# Fitting a helical minibinder to a Porphyromonas DUF4248 protein

A site that mixes oily side chains with charged ones poses a double problem. The binder has to cover the nonpolar surface closely, yet any polar group it cuts off from water needs a new partner. The DUF4248 domain-containing protein from Porphyromonas presented such a site, with leucines and aromatic rings lying among acidic, basic and neutral polar residues.

The target sequence: MSTSKLLQRKLARDCELEFRVYSFRELASLYFPHYQPSSASRALRQLITHDALFKRQLQRRGFSLTRRKISPYQIEVVLQQLGTPREFYEIQRANSPY

The starting design, a 74-residue minibinder: SEEIRRLRRLIREARETIARLRRILAGIQRELRGASGEDAKILSVIYAWTQFRLQRAQERLRELRRALEEALRQ

Modelled complex:
């Protein structure tokens, strides 16, 4: 099964992410649902900046830290690195007080 | 053999992943020394996530090493 088809199945099943353009803040709020939107944006930005490979994979698909939009192609990289927002949140709850 | 070459390649890749994750953890720790409030909370969450990834990568490396030992005995 191709990466794109697997991604589409995950999105349809979970309904957490759609195959569309998101604002960076919008996407970040899905991954950090207990944060205010600006704090969520900072957190997602920190995940990207501390991981040079993650950042490079996004940049190869047109990502820039100064842009406010995230394309579906860039979301594929986010899913590969972080999993879905639900998976990410459940792992964070298991390994963090917050 | 082809299996042994594949396992040695996967082990090398797992080691590279572990090294990368350790560098990420070190970078987060350096920033934590100067961070407080919200920044410290964000960095702590990112640290925990990266530690989880490191633990999984270390476990995968152990599995690959066991598989290689078994393949070499045959």
């Amino acid at each position: 099964m191709s990466t794109s088809k697997l991604l589409q199945r995950k999105l349809a099943r979970d309904c957490e992410l759609e195959f569309r353009v998101y604002s960076f803040r919008e996407l970040a709020s899905l991954y950090f649902p207990h944060y205010q939107p600006s704090s969520a944006s900072r957190a997602l930005r920190q995940l990207i900046t501390h991981d040079a490979l993650f950042k490079r994979q996004l940049q190869r698909r047109g990502f820039s830290l100064t842009r406010r939009k995230i394309s579906p192609y860039q979301i594929e990289v986010v899913l590969q690195q972080l999993g879905t927002p639900r998976e990410f949140y459940e792992i964070q709850r298991a390994n963090s007080p917050y | 053999s082809e299996e042994i070459r594949r396992l040695r390649r996967l082990i090398r890749e797992a080691r590279e992943t572990i090294a990368r994750l350790r560098r990420i953890l070190a970078g987060i720790q350096r920033e934590l020394r100067g961070a407080s409030g919200e920044d410290a909370k964000i960095l702590s969450v990112i640290y925990a996530w990266t530690q989880f990834r490191l633990q999984r990568a270390q476990e995968r490396l152990r599995e690959l090493r066991r598989a290689l030992e078994e393949a070499l005995r045959q």

Every structure and binding outcome described here was predicted by computation, and none was measured in an assay.

In the starting model, the binder's first helix lay against target H50, D51 and L53. Its second helix ran from target S39 and R42, past Q46 and L47, to L82, F88 and I91. A script chose the edits, and each mutant was built from and compared with the best design so far, called the reference.

## The polar edge and the first helix

The first mutant carried E31->K and was predicted to underperform the reference. Binder E31, on the first helix, had only grazed target Q46 and H50, whereas the lysine lay against H50 and hydrogen-bonded to it. Elsewhere, binder I42 lost its packing against target R42. That loss, or the reversal of charge, may have outweighed the new bond.

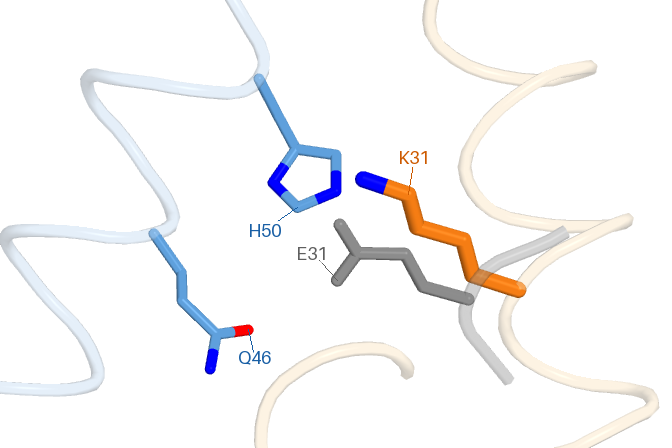
The binder's E31->K edit beside target Q46 and H50, with the old side chain in gray, the new one in orange and target residues in blue. In every panel, a dashed line is a polar contact in that particular model; the text follows the consensus of the predictions, so the two can differ.

All told, the E38->I mutant was expected to bind about as well as the reference. On the second helix, binder E38 had formed a hydrogen bond to target S39 and a salt bridge to target R42. Isoleucine could make neither and rested against target Y35 and S39 instead, apparently a fair exchange. The glutamate stayed.

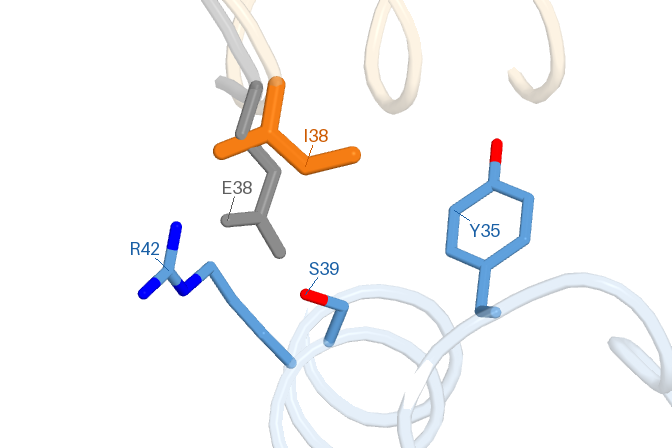
E38->I on the binder, with target Y35, S39 and R42.

In the mutant combining I24->V, E31->P and F52->K, the modelled interaction was greatly weakened. Binder I24 had touched target H50 and D51, and binder F52 had covered target I91, but no reliable bound structure emerged after the edits. Proline tends to disrupt helices and lysine is a poor substitute for a nonpolar ring, though no single edit could be blamed.

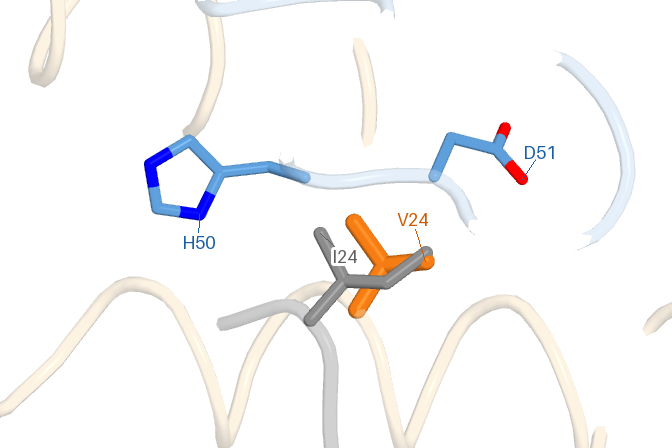
The binder's I24->V edit next to target H50 and D51.

## Along the second helix and its flanks

With I42->A alone, predicted affinity fell sharply. Binder I42 had nestled among target Y35, R42, A43 and Q46, and the alanine version could not be placed on the target with confidence. Even polar residues such as arginine and glutamine have carbon stems that a nonpolar group can lean on, and a lone methyl was probably too small to reach them.

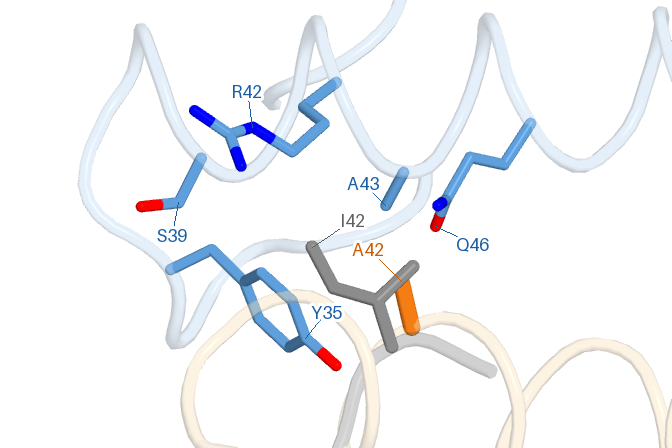
I42->A on the binder, among target Y35, S39, R42, A43 and Q46.

The set I28->P, E38->D and D39->Y fell far short of the reference in computed binding. The proline still met target H50, the shorter aspartate hardly reached target S39, and the tyrosine lay against target R42 and Q46. Binder V45 gained contact with target F32 and F88. Plausible costs were a proline within the first helix and the loss of the salt bridges from binder E38 and D39 to target R42.

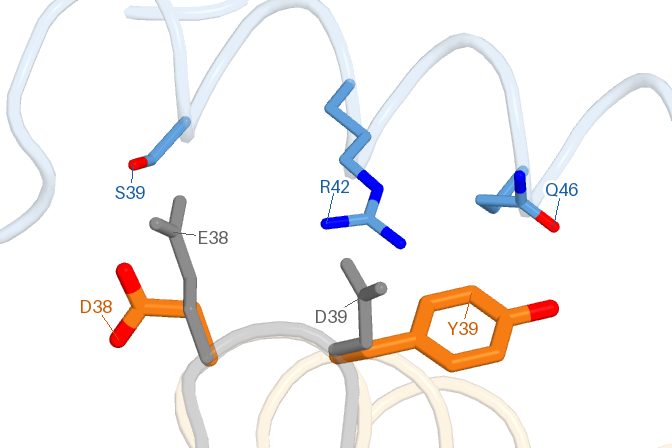
The binder's D39->Y and E38->D edits near target S39, R42 and Q46.

Taken together, I24->L, I42->A and W49->Y gave a mutant predicted to bind far more weakly. Binder W49 had sat against target L82, F88 and I91, but the new complex was too uncertain to show what tyrosine did there. I42->A had been very damaging alone, so the result said little about its companions.

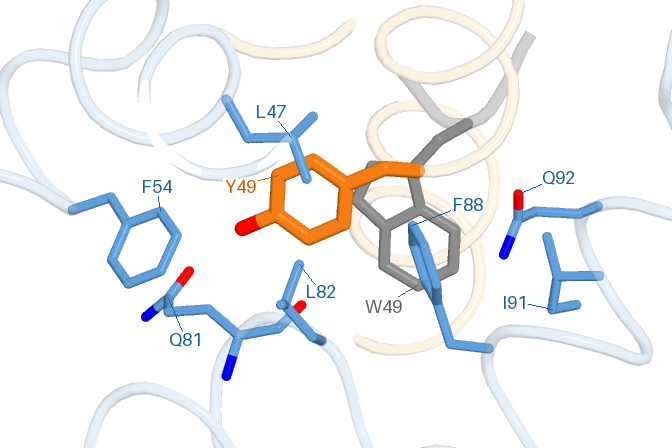
W49->Y on the binder, with target residues including L47, L82, F88 and I91.

In the E38->R mutant, the computed interaction was roughly preserved. Arginine kept a hydrogen bond to target S39 but put a positive charge near target R42, and binder A48 lost touch with target N95. Since even a charge reversal was tolerated, the original salt bridge from this position probably contributed little. The edit was not carried forward.

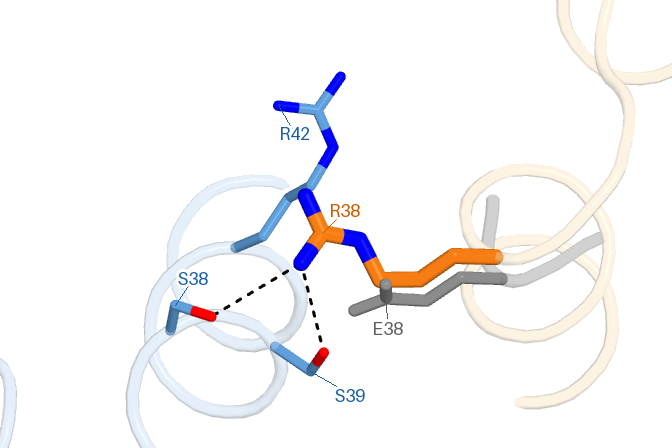
The binder's E38->R edit alongside target S38, S39 and R42.

Next came I24->D, A48->L and F52->M, and predicted affinity worsened greatly. The original residues had contacted target H50 and D51, target N95, and target I91, respectively, while the mutant had no dependable bound arrangement. An aspartate facing target D51 might have been repelled, but its effect could not be separated from those of the other edits.

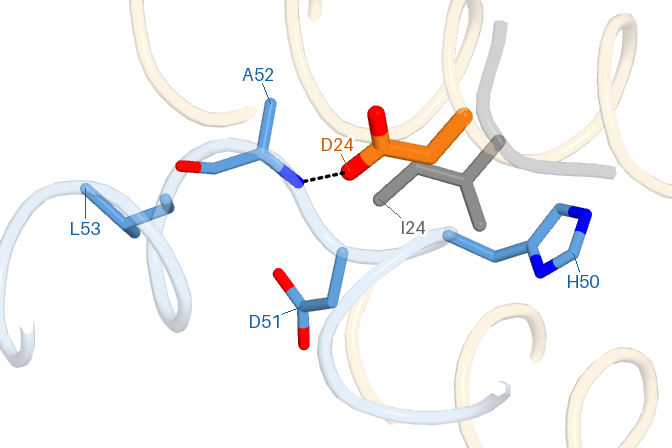
I24->D on the binder, with target H50, D51, A52 and L53.

The combination of E38->L, I42->V and F52->S trailed the reference by a wide margin in the predictions. Leucine met target Y35 and S39, much as isoleucine had in that position. Valine held on to target Y35, A43 and Q46 but no longer packed against R42, and serine scarcely reached target I91. Given the tolerance at binder position 38, the shrunken side chains at 42 and 52 were the likelier causes.

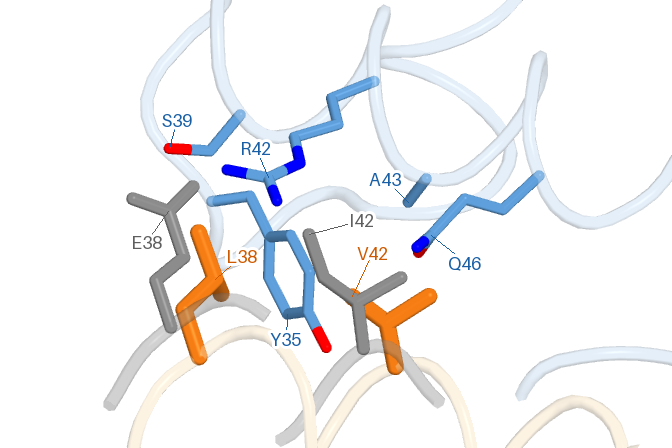
The binder's I42->V and E38->L edits with target Y35, S39, R42, A43 and Q46.

On balance, the V45->I mutant was expected to bind more weakly. Binder V45 had rested on target Q92, and isoleucine kept that contact while also reaching target F32. However, binder I42 lost its packing with target R42, as it had with E31->K. The extra carbon may have nudged the neighbouring turn of the helix out of its fit.

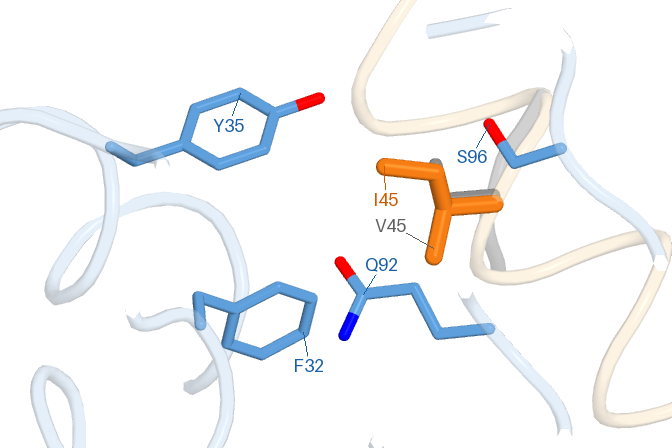
V45->I on the binder, near target F32, Y35, Q92 and S96.

In the I42->Y mutant, the predicted interaction was severely weakened. No trustworthy complex was obtained, so the ring's position among target Y35, R42, A43 and Q46 was unknown. Together with the alanine result, this suggested a space suited to a medium-sized aliphatic side chain, with tyrosine too bulky or too polar.

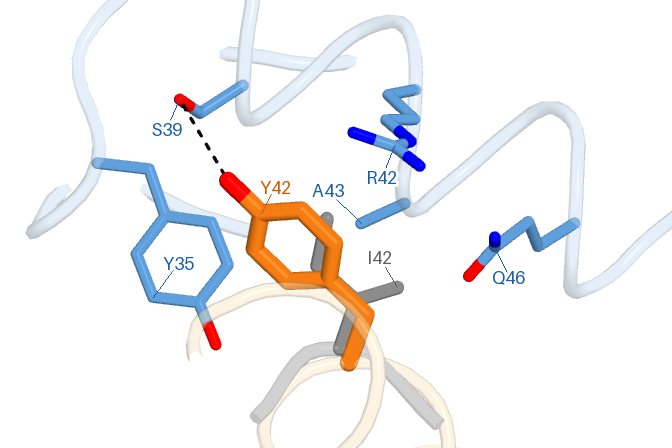
The binder's I42->Y edit amid target Y35, S39, R42, A43 and Q46.

With R20->M, E38->R and I46->M, computed affinity dropped steeply. Binder R20, on the first helix, had paired with target D51 and leaned on target L53, while binder I46 had lain against target Q46 and L47. The mutant found no convincing placement. Because E38->R had been neutral alone, suspicion fell on the methionines, one removing a charge and the other replacing a branched side chain with a longer, more flexible one.

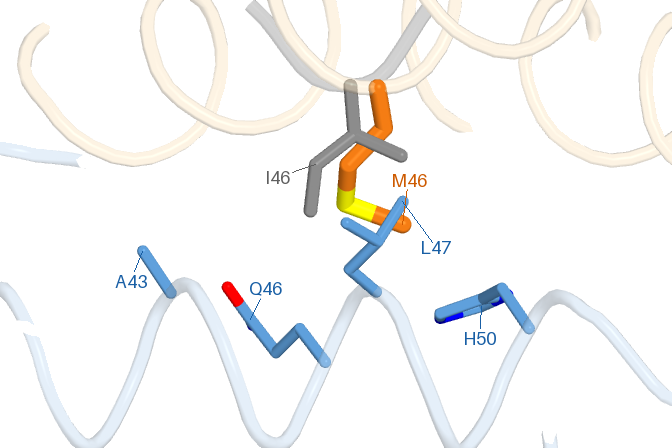
I46->M on the binder, with target A43, Q46, L47 and H50.

## Around target H50, D51 and Q81

The single edit R53->K was predicted to outperform the reference. On the second helix, binder R53 had formed a salt bridge with target D51. Lysine kept it and added a hydrogen bond to target Q81. Binder E31 also settled against target H50 and binder V45 against target F32 and F88, although binder I24 lost its packing with target H50. The gain probably reflected the added polar link, these wider adjustments, or both. This mutant became the reference.

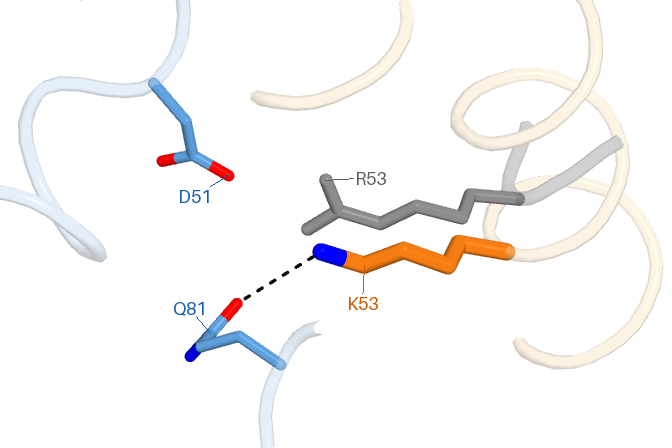
The binder's R53->K edit with target D51 and Q81.

Overall, the mutant with E31->L, E38->S and I46->A was expected to bind much more weakly than the new reference. The edits removed the glutamate that now hydrogen-bonded to target H50, the one that paired with target R42, and most of the side chain facing target Q46 and L47. A gap beside the alanine was one possible cause, but the bound structure was too uncertain to tell.

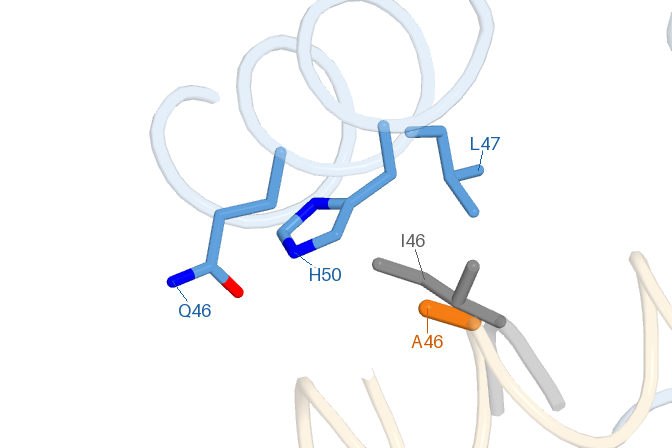
I46->A on the binder, beside target Q46, L47 and H50.

In the I28->K mutant, the modelled interaction was greatly weakened. Lysine lay against target H50 as isoleucine had, but farther along the first helix, binder R20 let go of target D51 and L53, and binder I24 of target D51. New contacts from binder I46 to target H50 and binder W49 to target L47 did not compensate. A long, charged side chain here seemed to unseat part of the first helix.

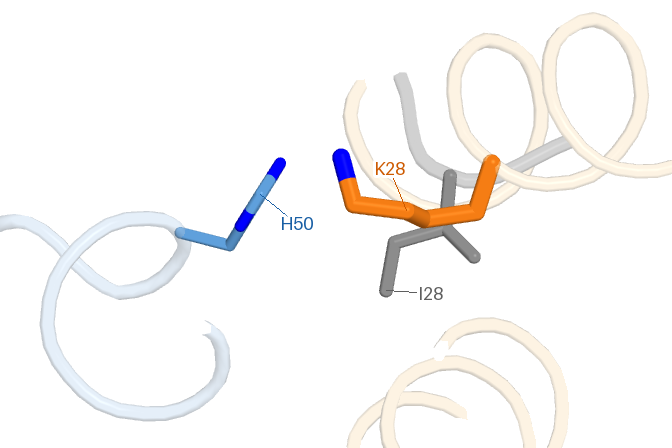
The binder's I28->K edit next to target H50.

For E31->A, L43->H and K53->T together, predicted affinity was far lower. Histidine, on the second helix, pressed against target Q46 and H50, which leucine had only brushed, and binder I24 regained target H50. But alanine gave up the hydrogen bond to that residue, and threonine kept no stable contact with the target. Binder W49 also lost a hydrogen bond to the backbone of target Q81, and binder V45 parted from target F88. The missing polar links probably outweighed the added packing.

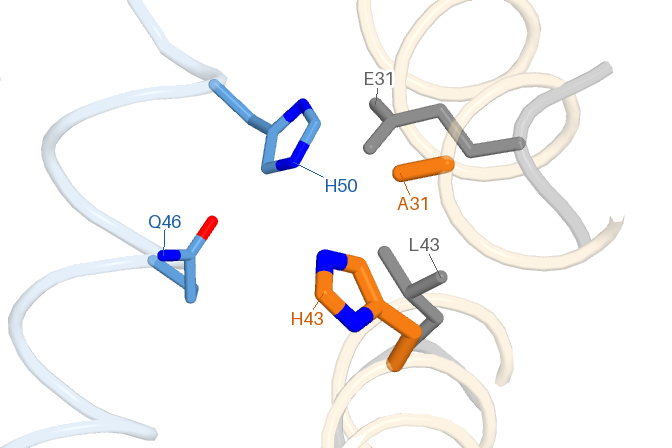
L43->H and E31->A on the binder, with target Q46 and H50.

The set I24->N, K41->R and K53->D ranked far below the reference in computed binding. Asparagine only skimmed target H50 and D51, while arginine, on the second helix, gained packing against target Y35. Aspartate put a negative charge beside target D51 where a salt bridge had been. The binder shifted, separating its V45 from target F32 and F88 and breaking the bond from its W49 to the backbone of target Q81. Charge repulsion was a likely contributor, though it was not tested alone.

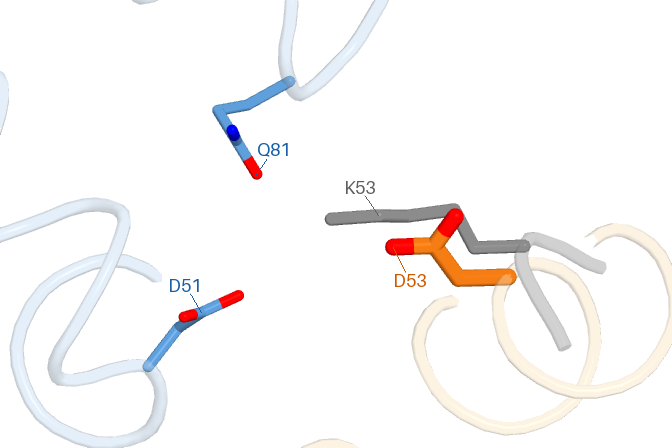
The binder's K53->D edit near target D51 and Q81.

## The nonpolar patch around target L47 and L82

All told, the mutant with I46->V, W49->F and K53->R was predicted to bind more strongly. Valine retained target Q46 and L47 and added A43. Phenylalanine gave up tryptophan's contacts with target Q81 and I91, kept L82 and F88, and reached Y31, F32 and L47, a largely nonpolar setting well suited to a plain ring. The restored arginine paired with target D51, lay against target L82, and hydrogen-bonded to the side chain and backbone of target Q81.

Nearby, binder I24 regained target H50, binder I42 traded target Q46 for S39, binder V45 traded target F88 for Y35, and binder E38 lost its salt bridge. The smaller side chains may have let the second helix seat more snugly, but the edits came together and none could take sole credit. All three were kept.

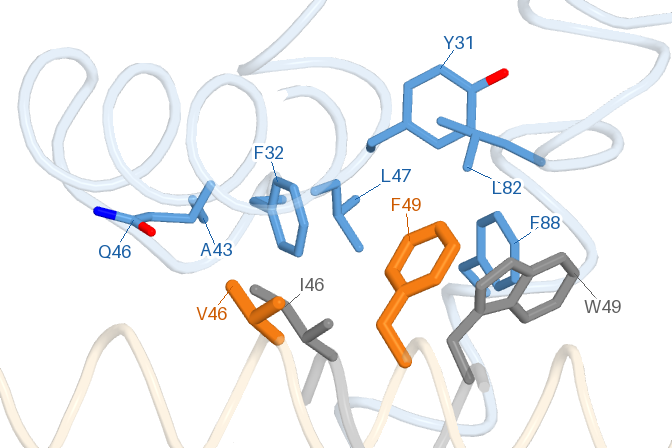
W49->F and I46->V on the binder, among target Y31, F32, A43, Q46, L47, L82 and F88.

## The whole interface

That last mutant was the best design overall, with predicted binding far better than at the start and a confidently modelled interface. Because position 53 had returned to arginine, it differed from the starting binder only by I46->V and W49->F.

The final sequence: SEEIRRLRRLIREARETIARLRRILAGIQRELRGASGEDAKILSVVYAFTQFRLQRAQERLRELRRALEEALRQ

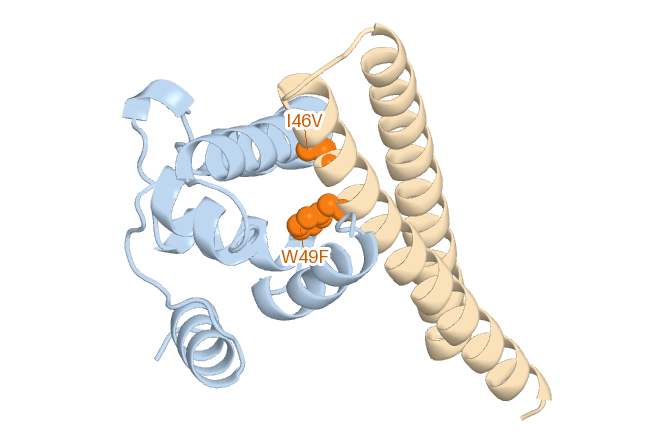
The whole final complex, with the target in pale blue, the binder in pale orange and the side chains that differ from the start as orange spheres.

The predictions favored a closely sized nonpolar stripe along the binder's second helix. It had isoleucine at 42 against target S39, R42 and A43, valine at 45 against target F32 and Y35, and the pairing of valine at 46 with phenylalanine at 49 around target L47. Binder F52 extended the stripe to target E87, F88 and I91, although it was never edited alone.

Beside that stripe, they favored a long, positively charged residue at binder position 53, able to reach target D51 and Q81, with lysine or arginine serving depending on its neighbours. On the first helix, the best design kept I24 and I28 against target H50, E31 hydrogen-bonded to the same histidine, and R20 paired with target D51. Binder D39 and the unedited R56 formed salt bridges to target R42 and E87, respectively, while binder position 38 accepted acidic, basic and nonpolar side chains alike.

The predictions argued against a much smaller or larger residue at binder position 42, extra bulk at 45, and lysine at 28 or 31. Less directly, from combined edits, they also disfavored prolines in the first helix, acidic residues facing target D51, and a short side chain at binder position 53.